Student: The target is a DUF1311 domain-containing protein from an unclassified Brevundimonas.

Target sequence: MPVLASLLFGAALMQEKSNLSAAYDACLARARGITVEVRACTSQEHRRQDSRLNATYRELMRRLPESRRAGLRDAQRAWIAFREAECDYRGEQQGGGTLQAVIIDSCWLSFTAERADQLQHALEFEREYGD

Starting nanobody, numbered sequentially like the target: QVQLVESGGGSVQAGGSLRLSCAASGQFLFSFTIGWFRQAPGKEREGVAALSLSDGTTYYADSVKGRFTVSLDNAKNTVYLQMNSLKPEDTALYYCAATGGSLLEDLDEEDFRYWGQGTQVTVSA

Modelled complex:
Amino acid sequence: MPVLASLLFGAALMQEKSNLSAAYDACLARARGITVEVRACTSQEHRRQDSRLNATYRELMRRLPESRRAGLRDAQRAWIAFREAECDYRGEQQGGGTLQAVIIDSCWLSFTAERADQLQHALEFEREYGD
Amino acid sequence: QVQLVESGGGSVQAGGSLRLSCAASGQFLFSFTIGWFRQAPGKEREGVAALSLSDGTTYYADSVKGRFTVSLDNAKNTVYLQMNSLKPEDTALYYCAATGGSLLEDLDEEDFRYWGQGTQVTVSA
Repeated sequence: MPVLASLLFGAALMQEKSNLSAAYDACLARARGITVEVRACTSQEHRRQDSRLNATYRELMRRLPESRRAGLRDAQRAWIAFREAECDYRGEQQGGGTLQAVIIDSCWLSFTAERADQLQHALEFEREYGD
Repeated sequence: QVQLVESGGGSVQAGGSLRLSCAASGQFLFSFTIGWFRQAPGKEREGVAALSLSDGTTYYADSVKGRFTVSLDNAKNTVYLQMNSLKPEDTALYYCAATGGSLLEDLDEEDFRYWGQGTQVTVSA
């Protein structure tokens, strides 16, 4: 599967094919816009995506040659710092209250799921070409 | 936002014990790592111990292994540092710190965004 075709196809599909689970979609449907229920749904999905991110990162680290591990470690540390700062920044734009909390929750979930996908693509590359 | 409140510092004679507490509050704490750092007079701040809240992984500086234990009370969102066999060189201002990353590989303070105000531990000879 050519990388260029995946990138072009992935841009449209990634927005449509959310990297979030069907369980999350079902949870949101049951919540019917009630804030406390929506936040619970988001928290449950964040736990799933965080677990996927951590497992993927550990496997990618295990497969990388020692000389390349520091680079991934540095990138991950920077990403963690970025997510924390960016989601705080986005939340401050809303001026407080329940909307701010929902925006921060959604920001954390979105970045975490996206990073897990990025690491999964890197892992697939190493599995195919990393001998 | 994460808030951290330390307590339990004090004075003790060498060989004694203290337990420090770090009460944490904030969103998504289940994915955080809570670390303990200390700064002795005239020295740089150093990592002491840490606990990943997501999977329970713990880390200890070599200087405290076997003497210090980190643990979690899930019901209270409180991380404890049990310090046994205390030595005068353990005298320091102890800080609780937190980061949203659960992939703990070392005790580097630059990885920690949120910090408490610190609690003093003094160990007399």

Tutor: The structures are computed, so every effect on binding is a prediction rather than a measurement.

Student: Tell me whether the S52→Y mutant gains or loses affinity for the target.

Tutor: Neither; predicted affinity is about unchanged. The binder's S52, in CDR2, has no stable contact. Tyrosine hydrogen-bonds to the target's D50 and N54 and rests against N54, but these additions bring no clear benefit, so serine stays.

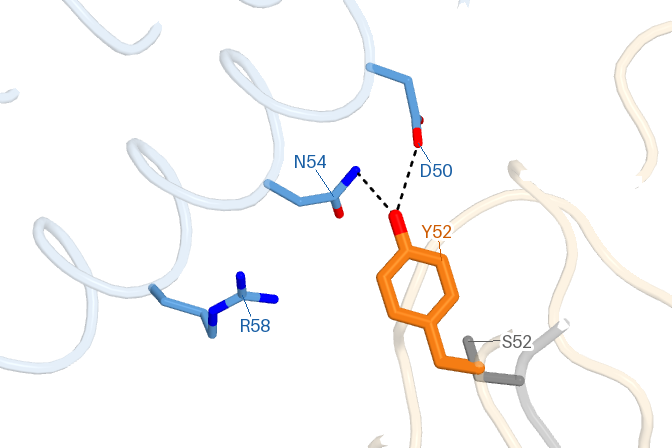
S52→Y near target D50, N54 and R58, with the old side chain gray, the new one orange and target residues blue. The close-ups each come from a single predicted structure, whose polar contacts are dashed; only those that persist from model to model count as bonds in the text.

Student: Determine whether binding rises after R113→M.

Tutor: No, it is predicted to fall. This CDR3 arginine lies against the target's E84 and A85 and forms a salt bridge with D88. Methionine touches target A81 and E84 but cannot pair charges, and the binder's T99, G100 and Y114 lose hydrogen bonds to the same acidic patch. A positive charge seems useful here.

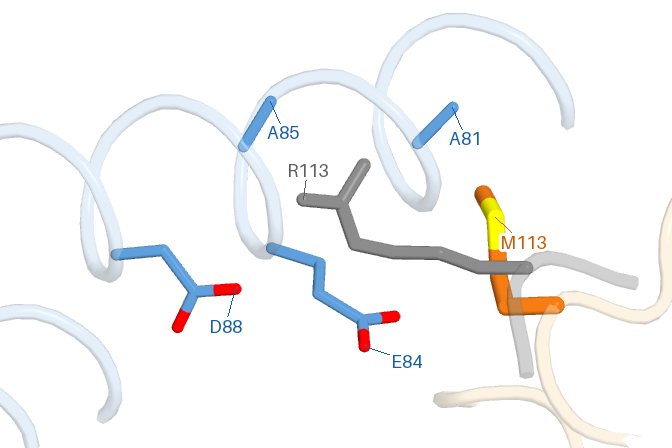
R113→M with target A81, E84, A85 and D88.

Student: Does D106→P make this binder stickier?

Tutor: Yes, stickier in the prediction. The CDR3 aspartate gives up a salt bridge to the target's R77, and proline makes no lasting contact. However, the binder's L103 now settles against target R77 and I80, leaving Y57. Proline restricts the backbone and may favor a useful loop shape. This becomes the best design so far.

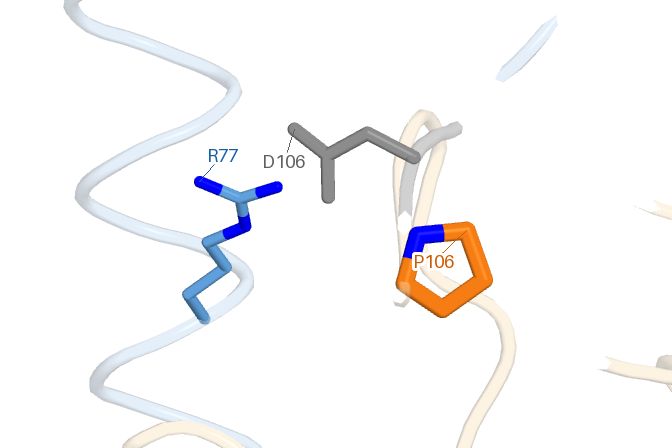
D106→P with target R77.

Student: Is G101→S a favorable change for binding?

Tutor: Yes, it is predicted to be favorable. Glycine at this CDR3 position only grazes the target's I80 and R83, whereas serine sits against I80, perhaps filling a small gap. The binder's S102 also regains a hydrogen bond to target N54, although binder D55 loses its salt bridge to target R58. Serine joins P106 in the best design so far.

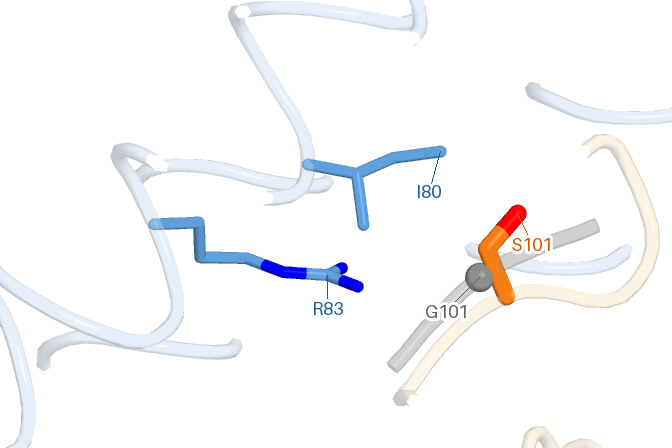
G101→S with target I80 and R83.

Student: Does the S102→R mutant gain or lose affinity?

Tutor: It loses a great deal of predicted affinity. The CDR3 serine hydrogen-bonds to the target's N54. Arginine merely leans on N54 and brings its positive charge close to target R58. Repulsion and the missing hydrogen bond probably both contribute.

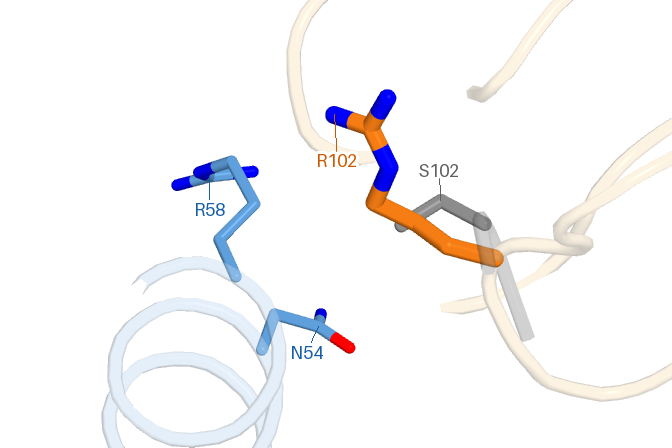
S102→R with target N54 and R58.

Student: Determine whether binding rises after S101→G + L104→D, both in CDR3.

Tutor: Yes, predicted binding rises. Restoring glycine gives up serine's packing on the target's I80. The binder's L104 lies against target R77 and I80, while D104 touches M61 and makes backbone hydrogen bonds with Y57 and R73. The whole pose shifts, and the binder's S54 gains hydrogen bonds to target D50 and N54.

An acid plausibly suits this arginine-rich surface, but the two replacements are not tested apart in this comparison. The best design so far now differs from the start by L104→D + D106→P.

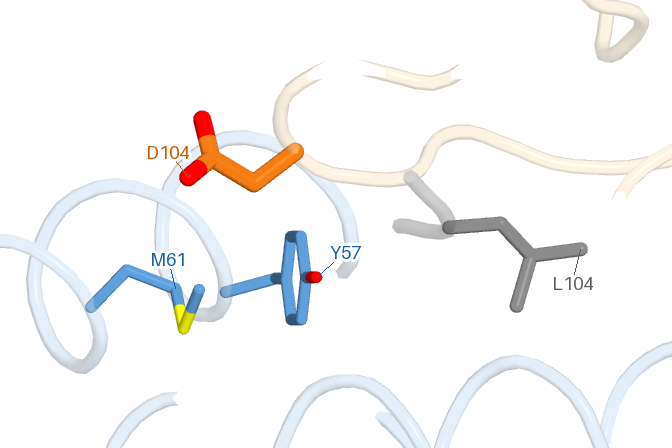
L104→D with target Y57 and M61, the old binder laid onto the new pose.

Student: Does E110→L + Y114→A make the binder stickier?

Tutor: No, much less sticky, as modeled. In CDR3, E110 forms a salt bridge with the target's R77, and Y114 packs against and hydrogen-bonds to target E84. Neither leucine nor alanine holds a contact. Two polar attachments disappear together, so their shares of the loss are unknown.

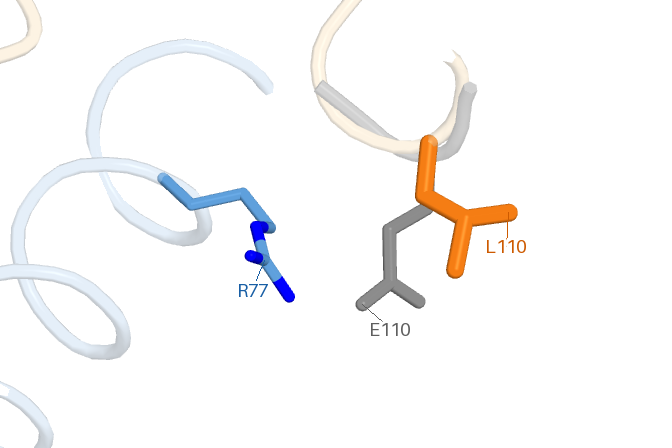
E110→L with target R77.

Student: Is F28→P favorable for binding?

Tutor: No, it is predicted to be strongly unfavorable. This CDR1 phenylalanine nestles against the target's H46, I104 and W108, a patch well suited to a broad aromatic ring. Proline keeps none of those contacts and may also distort the loop.

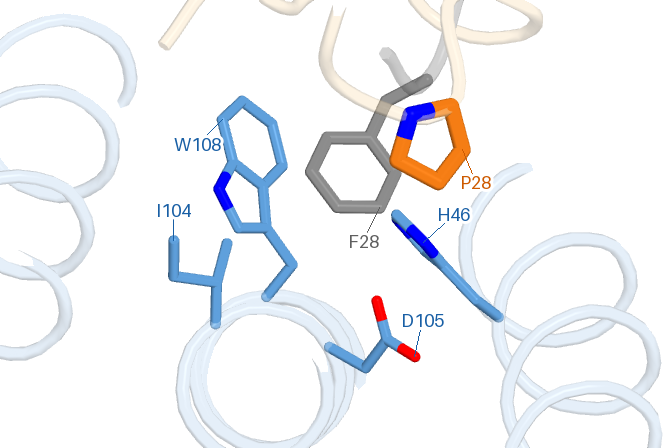
F28→P with target H46, I104, D105 and W108.

Student: Tell me whether the F28→L + L103→Q mutant gains or loses affinity.

Tutor: Predicted affinity drops sharply. Leucine at binder position 28 still reaches the target's H46 and W108 and adds S43, but misses I104. In CDR3, L103 lies against target Q76, R77 and I80, which the more polar glutamine hardly engages. Poorer nonpolar packing at either site could be responsible.

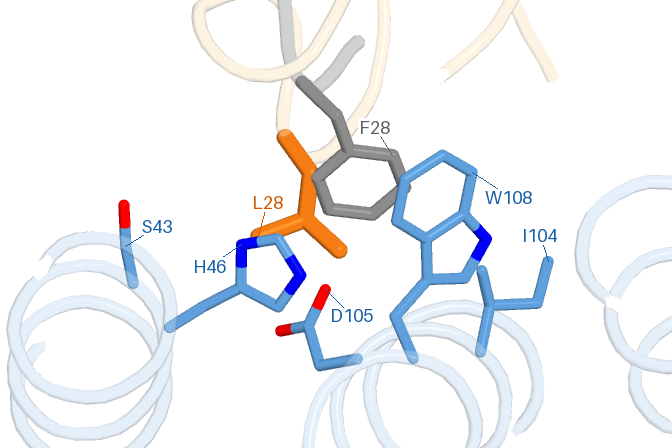
F28→L with target S43, H46, I104, D105 and W108.

Student: Does binding rise after S31→N + D104→E?

Tutor: No, it is expected to fall steeply. In CDR1, S31 only brushes the target, while asparagine hydrogen-bonds to its H46 and D50. The longer glutamate at binder position 104 gains a salt bridge to target R73, but loses M61 and trades the backbone bonds with Y57 and R73 for one with R77.

Meanwhile, the binder's S54 loses both hydrogen bonds and D55 its salt bridge to target R58. The new contacts may come at the expense of the overall fit, though neither replacement can be singled out.

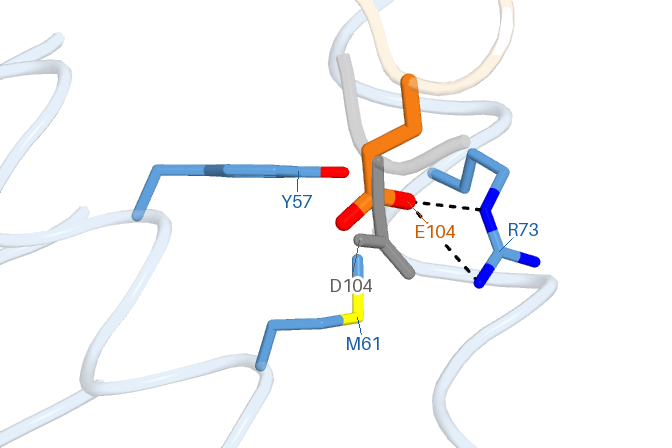
D104→E with target Y57, M61 and R73.

Student: Does E105→D make the binder stickier?

Tutor: No, the prediction is less sticky. The binder's E105, in CDR3, has a backbone hydrogen bond with the target's R73. Aspartate keeps the charge but loses that contact, and neighboring D104 loses its backbone bond with target Y57. The shorter side chain may alter how the loop sits.

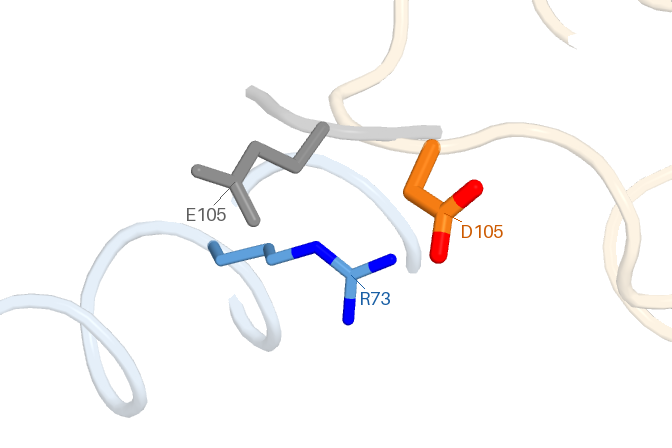
E105→D with target R73.

Student: Could you say whether S31→L + D108→G is favorable?

Tutor: It is predicted to be unfavorable. Leucine adds packing against the target's H46 and W108, but the binder's F28 loses H46, perhaps through competition for space. In CDR3, glycine removes D108's salt bridge to target R73 and makes the backbone more flexible. Either replacement could account for the decline.

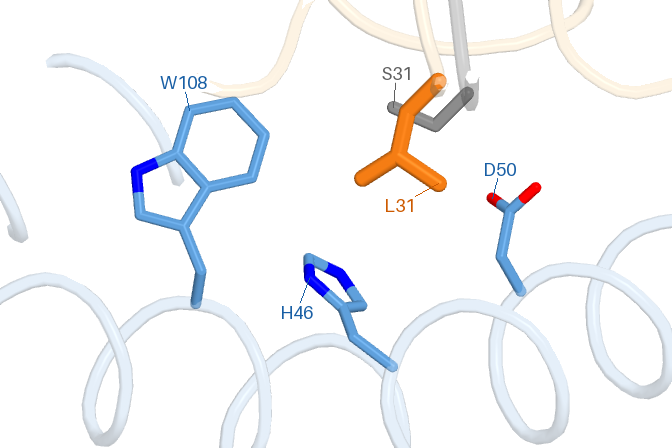
S31→L with target H46, D50 and W108.

Student: Does the F28→Q mutant gain or lose affinity?

Tutor: It loses predicted affinity. Glutamine still touches the target's W108 and hydrogen-bonds to target H46 and D105, but gives up the ring's packing against H46 and I104. Those polar contacts may explain why it suffers less than proline, yet they apparently cannot replace the aromatic surface.

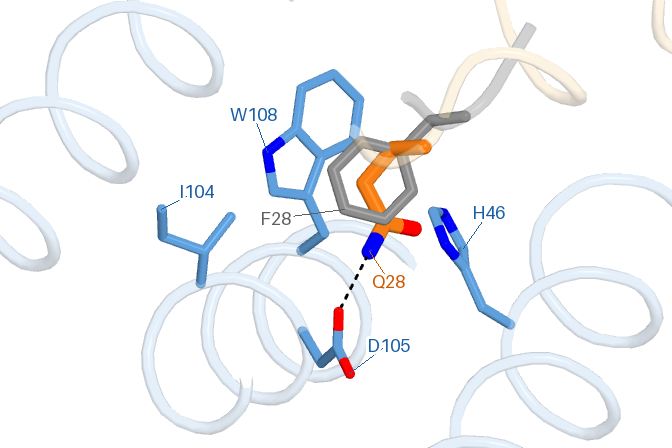
F28→Q with target H46, I104, D105 and W108.

Student: Determine whether binding rises after G101→V.

Tutor: No, computed binding falls a long way. Valine packs against the target's I80, as serine does in the earlier mutant, so that contact alone is no guarantee. The binder's S54 loses its hydrogen bonds, and F28 loses target I104. A branched side chain may be too bulky for the shifted pose.

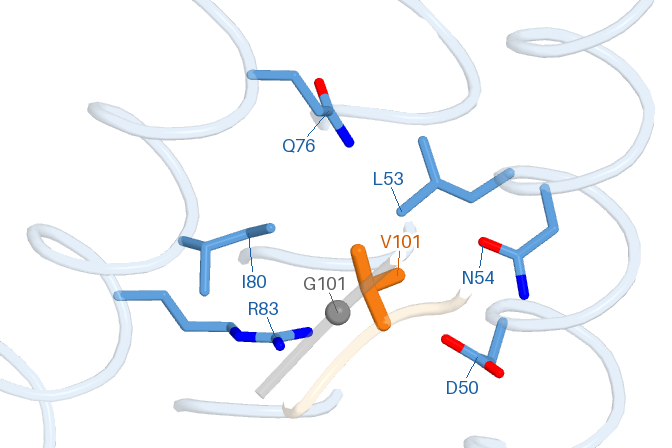
G101→V with target D50, L53, N54, Q76, I80 and R83.

Student: Does D104→Q + L107→W make the binder stickier?

Tutor: No, it is predicted to be far less sticky. Glutamine removes the charge at binder position 104 and rests on the target's Y57, without aspartate's backbone bonds or M61 contact. Farther along CDR3, L107 only skims target R73, and tryptophan only skims R77, adding bulk with little contact. Both longer side chains at 104 accompany losses, but each comes with a second replacement.

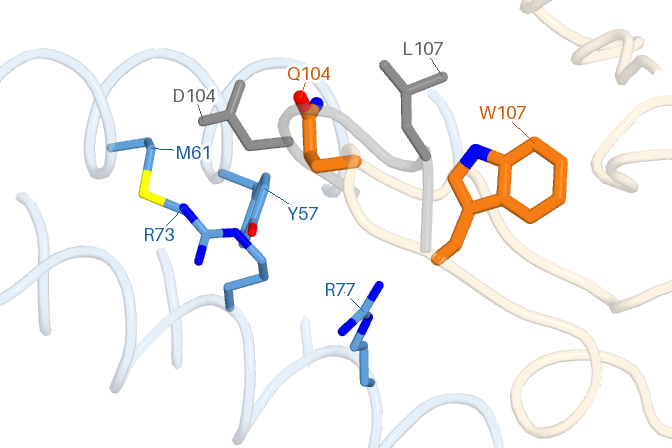
D104→Q + L107→W with target Y57, M61, R73 and R77.

Student: Is L103→I a favorable change?

Tutor: No, it is strongly unfavorable in the prediction. Of leucine's target partners, Q76, R77 and I80, isoleucine keeps only R77. The binder's T57 and Y59 also lose hold of target R58. Isoleucine is similarly hydrophobic but branches closer to the backbone, which suggests that shape matters here.

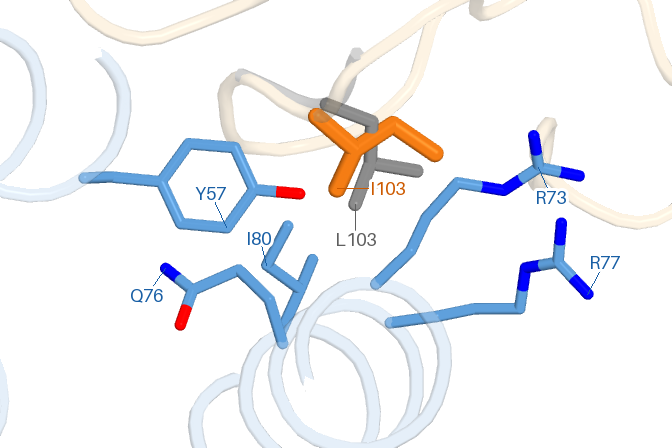
L103→I with target Y57, R73, Q76, R77 and I80.

Student: Tell me whether the S31→Y + G100→E mutant gains or loses affinity.

Tutor: It is predicted to lose heavily, and its placement on the target is too uncertain to read new contacts. Beforehand, the binder's S31 lightly touches target D50 and W108, and G100, in CDR3, has a backbone hydrogen bond with target R83. Crowding by either larger side chain, or repulsion between the glutamate and target E84, is possible but speculative.

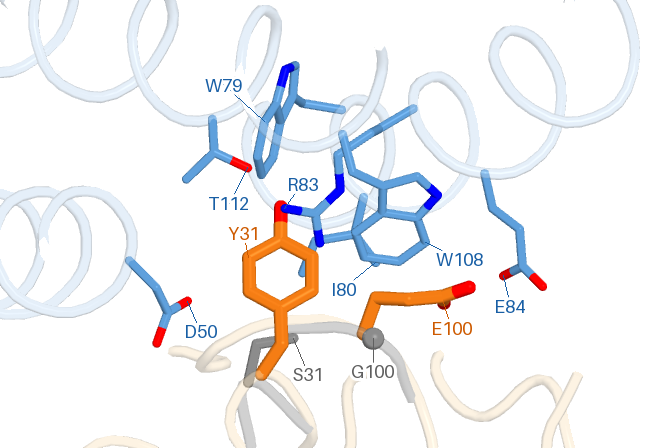
S31→Y + G100→E laid onto the earlier design's pose, with target D50, W79, I80, R83, E84, W108 and T112.

Student: Does binding rise after S54→N in the binder?

Tutor: No, it is predicted to fall sharply. This CDR2 serine hydrogen-bonds to both D50 and N54 of the target, while asparagine keeps only D50. The nearby binder residues T57 and Y59 also lose target R58. The larger amide probably fits poorly where a small hydroxyl serves two partners.

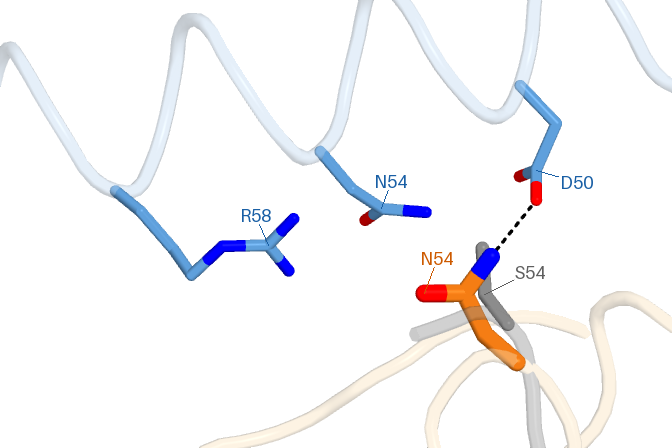
S54→N with target D50, N54 and R58.

Student: Which design is best overall?

Tutor: The one carrying L104→D + D106→P. It is predicted to bind far better than the start, with a confidently modeled interface.

Final sequence: QVQLVESGGGSVQAGGSLRLSCAASGQFLFSFTIGWFRQAPGKEREGVAALSLSDGTTYYADSVKGRFTVSLDNAKNTVYLQMNSLKPEDTALYYCAATGGSLDEPLDEEDFRYWGQGTQVTVSA

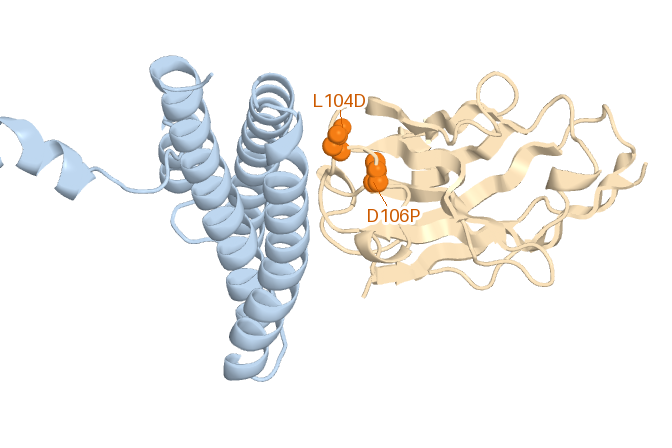
The final complex, with the target pale blue, the binder pale orange and side chains that differ from the start as orange spheres.

Student: What does this target want from a binder?

Tutor: The predictions favor two well-fitted nonpolar contacts on its helices. One is aromatic: binder F28 against target H46, I104 and W108, accompanied by binder F30 and F32. The other is binder L103 against target Q76, R77 and I80.

Around these, they favor complementary charges. Binder D108, E110 and D111 meet the target's R73 and R77, and binder D55 meets R58, while binder R113 and Y114 engage target E84. Small hydroxyl side chains at binder positions 54 and 102 suit the target's D50 and N54. CDR3 does best with G100, G101, D104, E105 and P106, probably in part because they set its shape.

The changes to avoid are positive charge near target R58, bulk at binder positions 54 and 101, and loss of the ring at 28. Even conservative replacements at 103 and 105 weaken predicted binding, and a new contact is a poor bargain when established ones disappear with it.